# Binding around a phenylalanine of flavodoxin

A phenylalanine on a short helix marks this site on flavodoxin, a small electron-transfer protein. A 94-residue helical minibinder was modeled against it.

Target sequence: MYKKVLIICRSVHHNNTLSIAKAIGEELNAEIIKPSEFNNKTISDYDLIGFGSGIYNGKHHQSILNLIDELKAQNHKHTFIFSTSTIPVEAMHKNLKKSLIAKEFQIVGEYYCKGFMNYSFTKHLGGFNKGRPNDKDLEKARDFAKKLMNNNM

Starting binder: QPIRDDDDEDDAEDFKEQLLSKARKQLKRKKTKGIRLLLDRVSNMSPENVFEFYEDLEDEFDKFDEDDDDEETFEKIVERVIDKYDREEEDRRR

Computed backbone of the complex, before any changes:
């Protein structure tokens, strides 16, 4: 059982990623903050840190990546990754995983979810994934969080 | 996670189908060259190539101001990304 859990979430459009963060955070009893609210001096207080954002240009929001690049080595602190995107494929997490591994995090789970996108190109076609994340996506997010707890109990 | 399975292919195929469906729907509402070009080209792409093509489209659209985002601009961007894709496809066949 994790004692103190932090979720760092950057959600730009329609609160897609934030709704996932809240579903996961409820199960983990986590604090949820934006990257701009992060205080590097308190990172040692948390034994699990989640990172999540929408996917832009095939990777997580730059504010998440920049935050991690500024960290000291974390000596195998547990972390998990989540995202919302038009197409949730494993490649979408590649850059964030590389950054976390470089900072000596231990990645214990990943969650990919479709999210409603009506921005830039997708607005010309009336948006993609309308209504996502939905209640079933939130339930899967809660199941993901429960698996994190079971794998480390 | 190191083992790829049919889930990745299903996601790409689902995206291709969604893209084609939305392009067809938009053409029924208003016939525009940009969306017709998109539909025709994507119809002949593998699902995995559609994903890369979509990322290129998104990158090019992000360079433009929303106030300048009209049908003519949309058409020019689609043409440019199609030209890039066709050149890269030709190179891969060598």
């Amino acid at each position: 059982m994790y004692k103190k859990v932090l979720i760092i979430c950057r959600s730009v459009h329609h609160n897609n990623t934030l709704s996932i963060a809240k579903a996961i955070g409820e199960e983990l009893n986590a604090e949820i903050i934006k990257p701009s609210e992060f205080n590097n001096k308190t990172i040692s207080d948390y034994d699990l840190i989640g990172f999540g954002s929408g996917i832009y240009n095939g990777k997580h929001h730059q504010s998440i990546l920049n935050l991690i690049d500024e960290l000291k080595a974390q000596n195998h602190k547990h972390t998990f990754i989540f995202s919302t995107s038009t197409i949730p494929v494993e490649a979408m997490h590649k850059n964030l995983k590389k950054s976390l591994i470089a900072k000596e995090f231990q990645i214990v789970g990943e969650y990919y979810c479709k999210g409603f996108m009506n921005y830039s190109f997708t607005k010309h076609l009336g948006g993609f994934n309308k209504g996502r994340p939905n209640d079933k996506d939130l339930e899967k997010a809660r199941d993901f969080a429960k698996k994190l707890m079971n794998n480390n109990m | 996670q190191p083992i790829r399975d049919d889930d990745d292919e299903d996601d790409a195929e689902d995206f291709k189908e969604q893209l084609l469906s939305k392009a067809r729907k938009q053409l029924k509402r208003k016939k525009t060259k940009g969306i017709r070009l998109l539909l025709d080209r994507v119809s002949n792409m593998s699902p995995e190539n559609v994903f890369e093509f979509y990322e290129d489209l998104e990158d090019e659209f992000d360079k433009f101001d929303e106030d300048d985002d009209d049908e003519e601009t949309f058409e020019k961007i689609v043409e440019r990304v199609i030209d890039k894709y066709d050149r890269e496809e030709e190179d891969r066949r060598r």

All structures and binding effects described here were computed, and none has been tested by experiment.

That residue, target Phe121, lay among binder Leu19, Leu38, Tyr54, Leu57, Phe61 and Phe74, while the binder's first helix crossed target Ile87 and Phe128. Each round mutated the parent sequence, the best design up to that point, and mutations were carried forward only where stated.

## The surroundings of target Phe121 and Phe128

Round 1 made L57K+F61L in the binder's third helix, where both original residues touched target Phe121 and Phe61 also met His124. The pair was predicted to impair binding severely. No reliable pose emerged, plausibly because a charge and a smaller side chain spoiled the nonpolar enclosure of the ring.

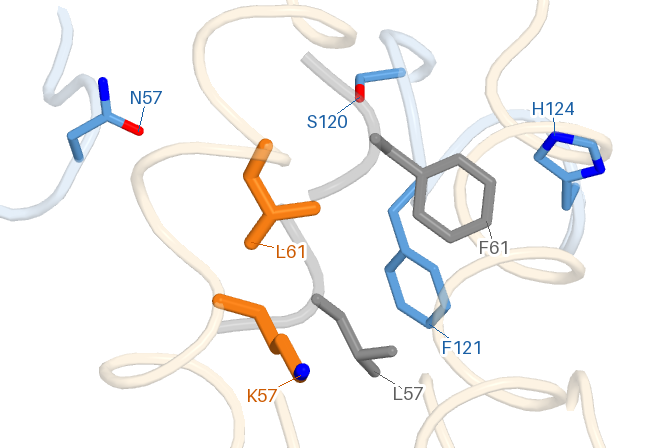
L57K+F61L overlaid on the parent pose near target Phe121 and His124, with old side chains gray, new ones orange and target residues blue. In every panel, a dashed line is a polar contact in that particular model; the text counts only contacts that most of the models share.

Round 2 combined F15L+I35T. Binder Phe15 had rested on target Thr86, Ile87 and Phe128, while Ile35 grazed His124 and Leu125. Predicted binding was essentially unchanged, and the parent sequence stayed. Leu15 still reached target Ile87 and Phe128, suggesting that an aliphatic side chain could cover much of this patch.

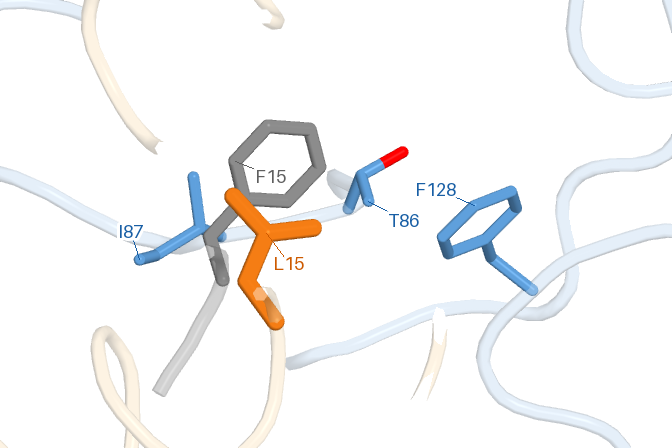
F15L beside target Thr86, Ile87 and Phe128.

In round 3, K22E+E66D replaced a lysine that lay along target Leu125 and Phe128 and hydrogen-bonded to the Gly127 backbone, and a loop glutamate that brushed target Lys123. The mutations were expected to reduce affinity. The binder's placement became uncertain, perhaps because glutamate cannot donate lysine's hydrogen bond.

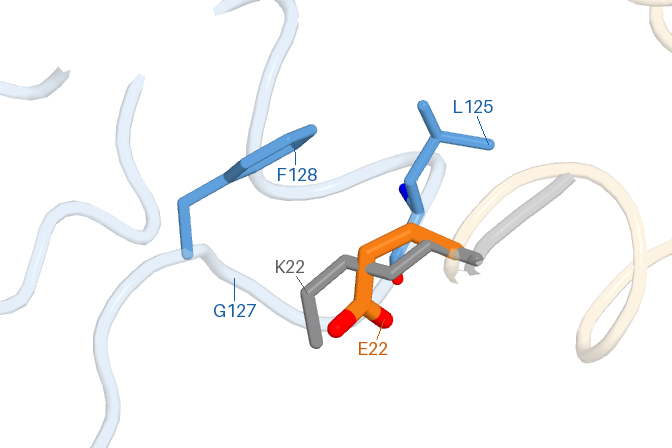
K22E overlaid on the parent pose beside target Leu125, Gly127 and Phe128.

Round 4, F15W+E55D, enlarged the ring facing target Ile87 and Phe128 and shortened a glutamate that skimmed target Gly58. Predicted binding was reduced. The model settled on no dependable arrangement; the indole may have been too bulky, although it was not tested alone.

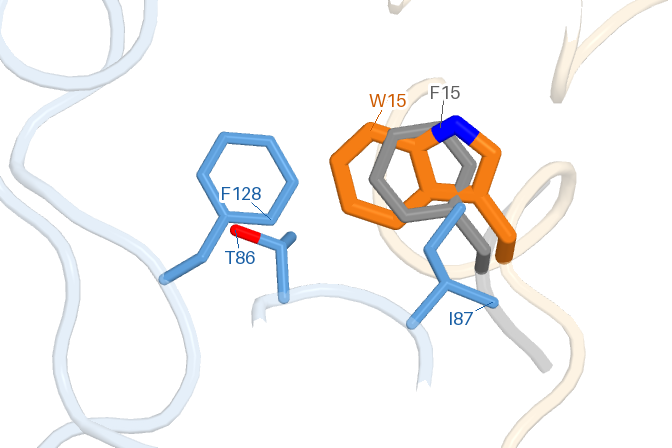
F15W overlaid on the parent pose against target Thr86, Ile87 and Phe128.

Round 5 introduced Y54T+L57H. Both original residues contacted target Phe121, and the tyrosine also reached Thr86 and Thr122. This was predicted to be strongly deleterious. The complex could not be modeled with confidence, probably because the more polar replacements offered Phe121 too little hydrophobic surface.

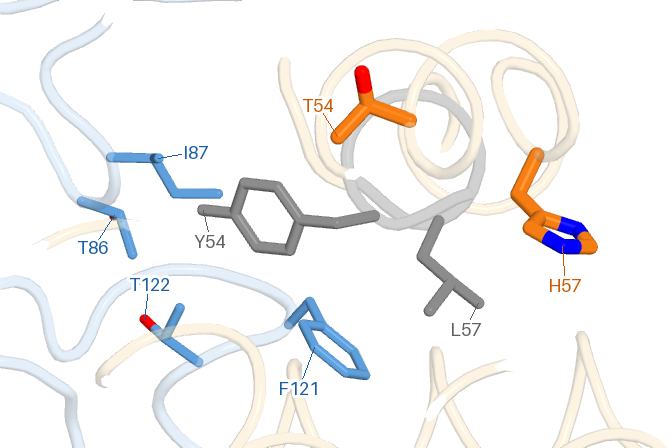
Y54T+L57H overlaid on the parent pose near target Thr86, Ile87, Phe121 and Thr122.

## The target's Tyr112 strand and His124 rim

Round 6, D7R+D59R, reversed two binder charges. Asp7 in the first helix had no lasting contact, and Asp59 in the third scarcely reached target Asn57. Predicted binding was greatly improved, and the variant became the parent sequence. Arg7 lay against target Tyr112 and hydrogen-bonded to its backbone, while Arg59 met target Asn57. Binder Asp8 gained contact with target Val89 and hydrogen bonds to Tyr112 and the Glu90 backbone. Arginine's reach and hydrogen-bond donors probably extended the interface, though neither mutation can be credited separately.

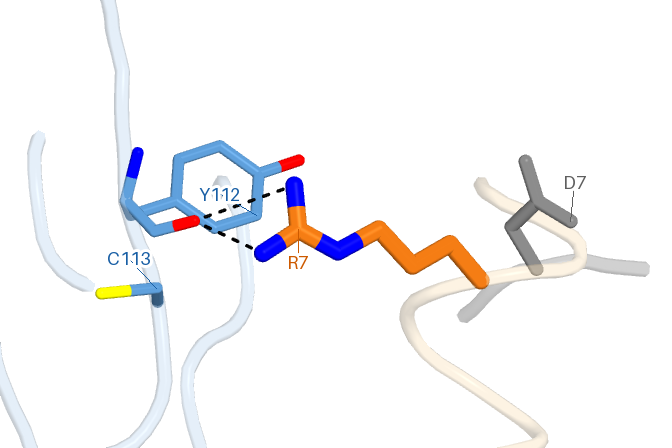
D7R beside target Tyr112 and Cys113.

In round 7, D5S+D69V removed two loop aspartates, the first grazing target Tyr112 and the second resting on target His124. The pair was expected to enhance affinity and was kept. Ser5 had no stable partner, Val69 retained the histidine contact, and binder Glu66 gained a hydrogen bond to the target's Ser120 backbone and a salt bridge to Lys123. Thinning the crowded negative charge may have let this loop settle.

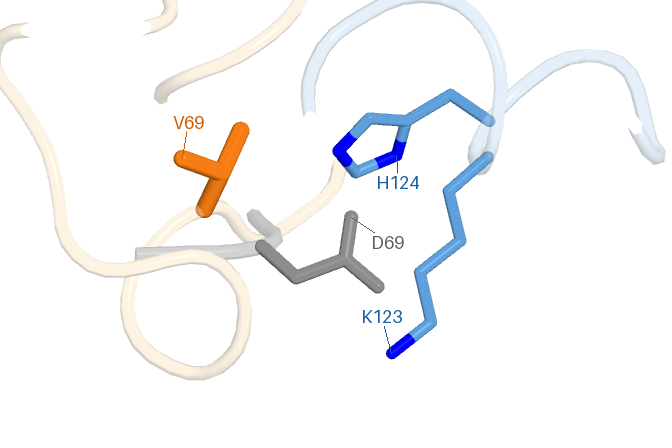
D69V near target Lys123 and His124.

Round 8, E66P+V69D, replaced that bridging glutamate and the valine on target His124. Predicted binding was sharply reduced. Pro66 touched target Tyr119, and Asp69 found no steady partner. Farther away, binder Ile3 formed backbone hydrogen bonds with target Val108 and Glu110, while Arg7 and Asp8 lost theirs to the target backbone. Proline's rigidity or the restored charge may have disturbed the loop.

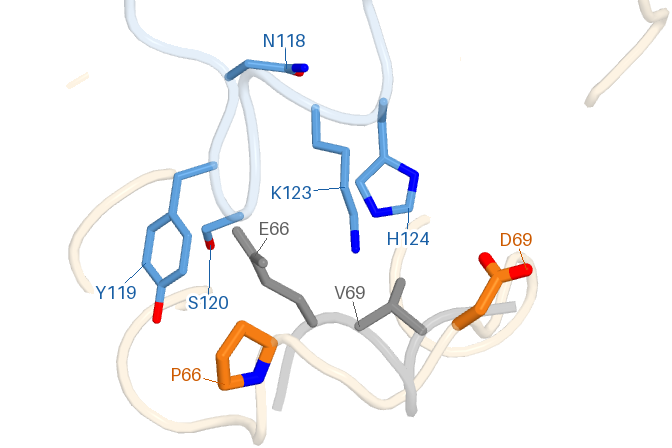
E66P+V69D near target Tyr119, Ser120, Lys123 and His124.

Round 9 applied R7F+E55H to the arginine on target Tyr112 and a glutamate at the fringe of target Gly58 and Met92. It was predicted to impair binding. Phe7 touched target Pro88, Val89, Glu90 and Tyr112, His55 met Met92, and the binder's Ile3 pairing recurred. The added packing apparently did not repay the lost bonds from binder positions 7 and 8 to the target backbone, or the lost salt bridge from Asp14 to target Lys114.

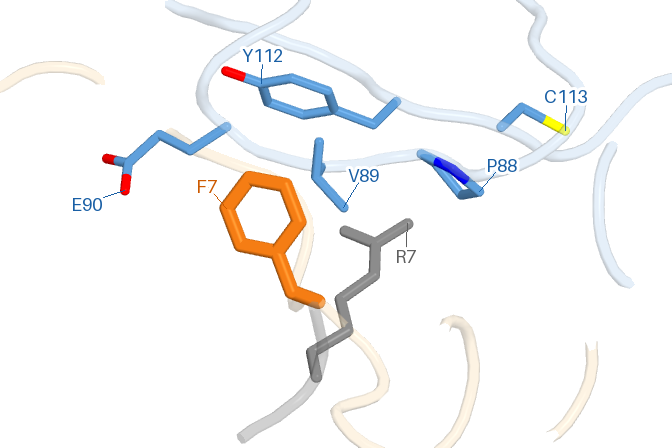
R7F among target Pro88, Val89, Glu90 and Tyr112.

Round 10, P2A+I35L, altered residues in only glancing contact with target Ala91 and Leu125, respectively. The combination was predicted to be deleterious. Leu35 stayed peripheral, but Ala2 met target Val108, and the Ile3 pairing again replaced the bonds from Arg7 and Asp8 to the target backbone. Losing proline may have favored this competing arrangement of the binder's N-terminus.

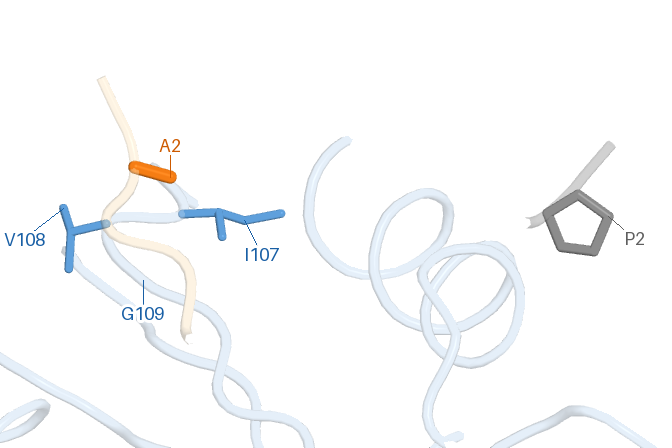
P2A near target Ile107, Val108 and Gly109, with the parent overlaid on the new pose.

## The binder's third helix and adjoining loop

Round 11 made Y54D+F61W. Binder Tyr54 had hydrogen-bonded to target Thr86 and touched Ile87 and Phe121, while Phe61 spanned target Phe121 and His124. The mutations were expected to reduce affinity greatly. No trustworthy pose remained; burying a carboxylate, crowding in an indole, or both could explain this.

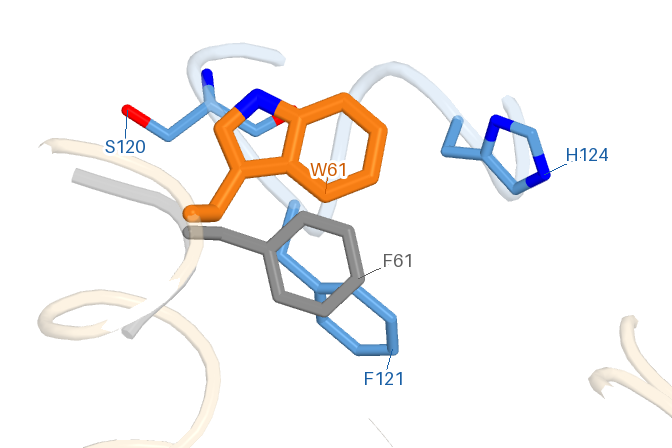
F61W beside target Ser120, Phe121 and His124.

In round 12, L57I+E66G changed the leucine on target Phe121 and the glutamate linked to target Ser120 and Lys123. The pair was predicted to be beneficial and entered the parent sequence. Ile57 preserved the nonpolar contact, the Gly66 backbone hydrogen-bonded to target His124, and binder Leu38 reached target Leu125, although Val69 left the histidine. Glycine's flexibility may have allowed a fit denied to proline, and the glutamate's salt bridge was evidently dispensable.

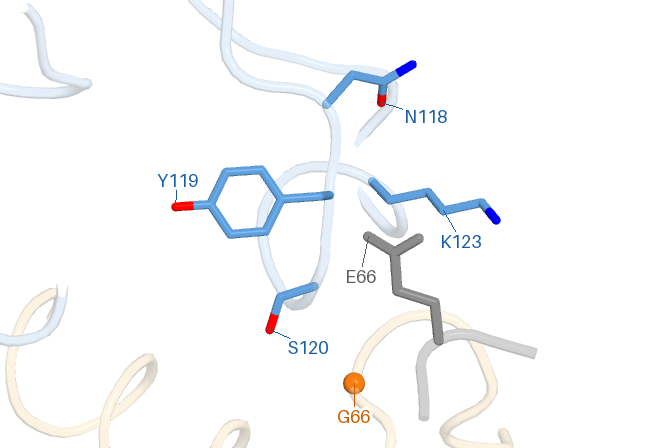
E66G near target Asn118, Tyr119, Ser120 and Lys123.

## The first helix and the polar margins

Round 13, P2F+D70N, replaced a proline that skimmed target Val89 and Ala91 and a loop aspartate without a steady partner. Predicted binding was markedly reduced. Phe2 spread over target residues 107 to 110 and the Ile3 pairing returned, while Arg7 lost its bond to target Tyr112. Once more, new terminal contacts seemed to cost more useful ones.

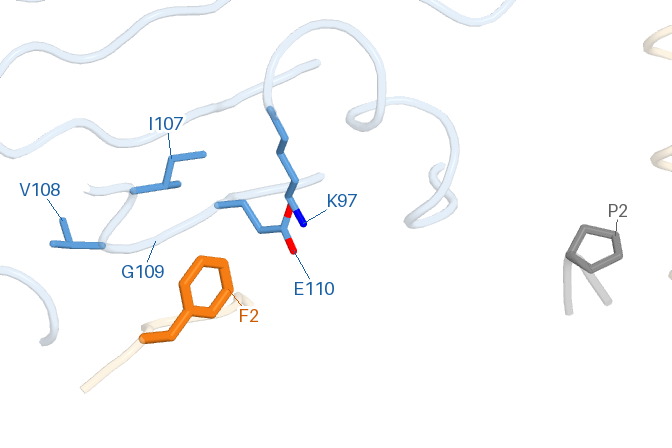
P2F near target Ile107, Val108, Gly109 and Glu110, with the parent overlaid on the new pose.

Round 14 introduced R7V+Q18A. Binder Arg7 had held target Tyr112, while Gln18 lay on target Phe128 and hydrogen-bonded to the Asn129 backbone and side chain. This was predicted to impair binding severely. The pose shifted, and the new residues hardly reached Tyr112 and Phe128. Short nonpolar side chains presumably left the helix without two polar anchors.

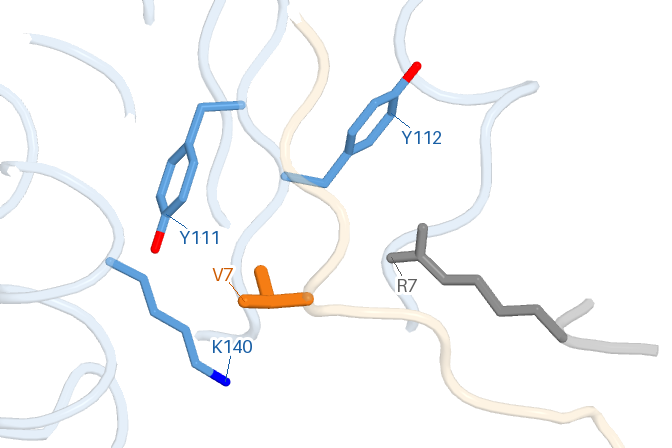
R7V near target Tyr111, Tyr112 and Lys140, with the parent overlaid on the new pose.

Round 15, L19T+K22M, changed the leucine between target Phe121 and Phe128 and the lysine bonded to target Gly127. It was predicted to be highly deleterious. Thr19 kept only Phe128, and Met22 preserved lysine's packing without its hydrogen bond. Either loss could have mattered, as could two hydrogen bonds lost from binder Gly66 and Asp67.

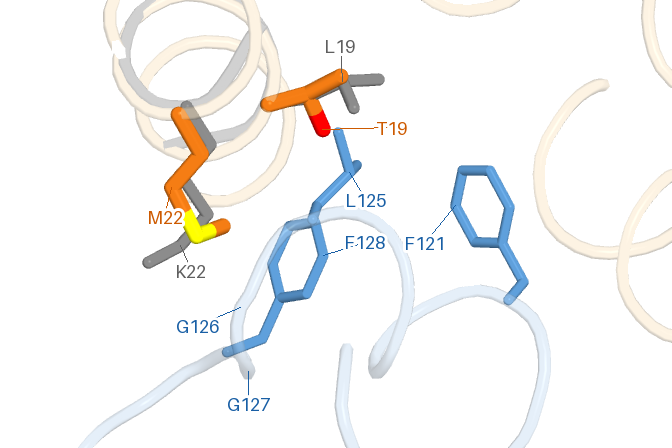
L19T+K22M beside target Phe121, Leu125, Gly127 and Phe128.

Round 16 combined E58S+D67E. Binder Glu58 had brushed target Asn57, while Asp67 bonded to the target's Ser120 backbone and formed a salt bridge with Lys123. The pair was expected to reduce affinity. Ser58 only grazed target Ser120, and Glu67 held no lasting contact, although binder Asp68 took over the salt bridge. Side-chain length, and not charge alone, probably mattered at position 67.

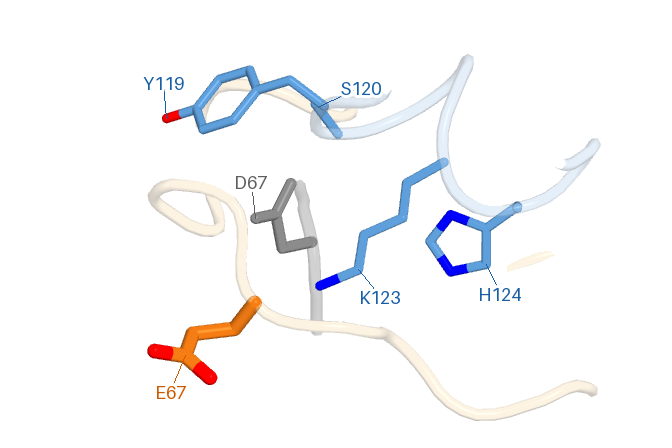
D67E near target Tyr119, Ser120, Lys123 and His124.

## The interface as a whole

The best design came from round 12 and carried D5S+D7R+L57I+D59R+E66G+D69V. Its interface was modeled with confidence, and predicted binding was greatly improved over the start.

Final binder: QPIRSDRDEDDAEDFKEQLLSKARKQLKRKKTKGIRLLLDRVSNMSPENVFEFYEDIEREFDKFDGDDVDEETFEKIVERVIDKYDREEEDRRR

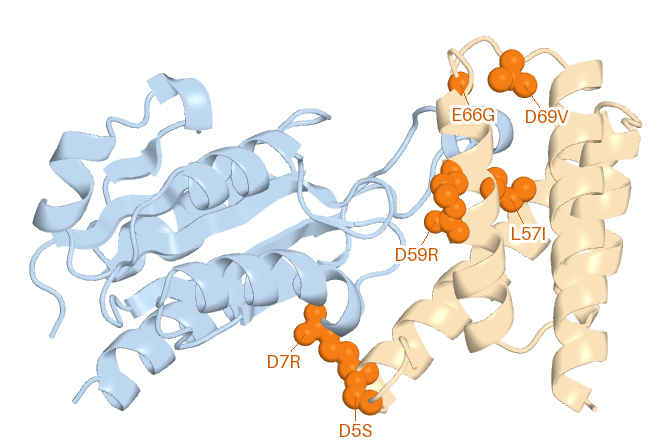
The final complex, with flavodoxin pale blue, the binder pale orange and side chains that differ from the start as orange spheres.

The predictions favor a hydrophobic enclosure for target Phe121, with binder Tyr54 and Phe61, aliphatic residues at 19 and 57, and the unvaried Leu38 and Phe74. Phenylalanine or leucine at binder position 15 suits target Ile87 and Phe128. Around this core, they favor hydrogen bonds to the target backbone from binder Arg7, Asp8, Gln18, Lys22 and Asp67, together with a flexible, less acidic loop after the third helix.

They disfavor charged or small polar residues in the core, tryptophan at 15 or 61, proline at 66, loss of the first helix's hydrogen-bond donors, and changes that draw the binder's N-terminus toward target Val108. Because every round paired two mutations, these preferences for single positions remain inferences.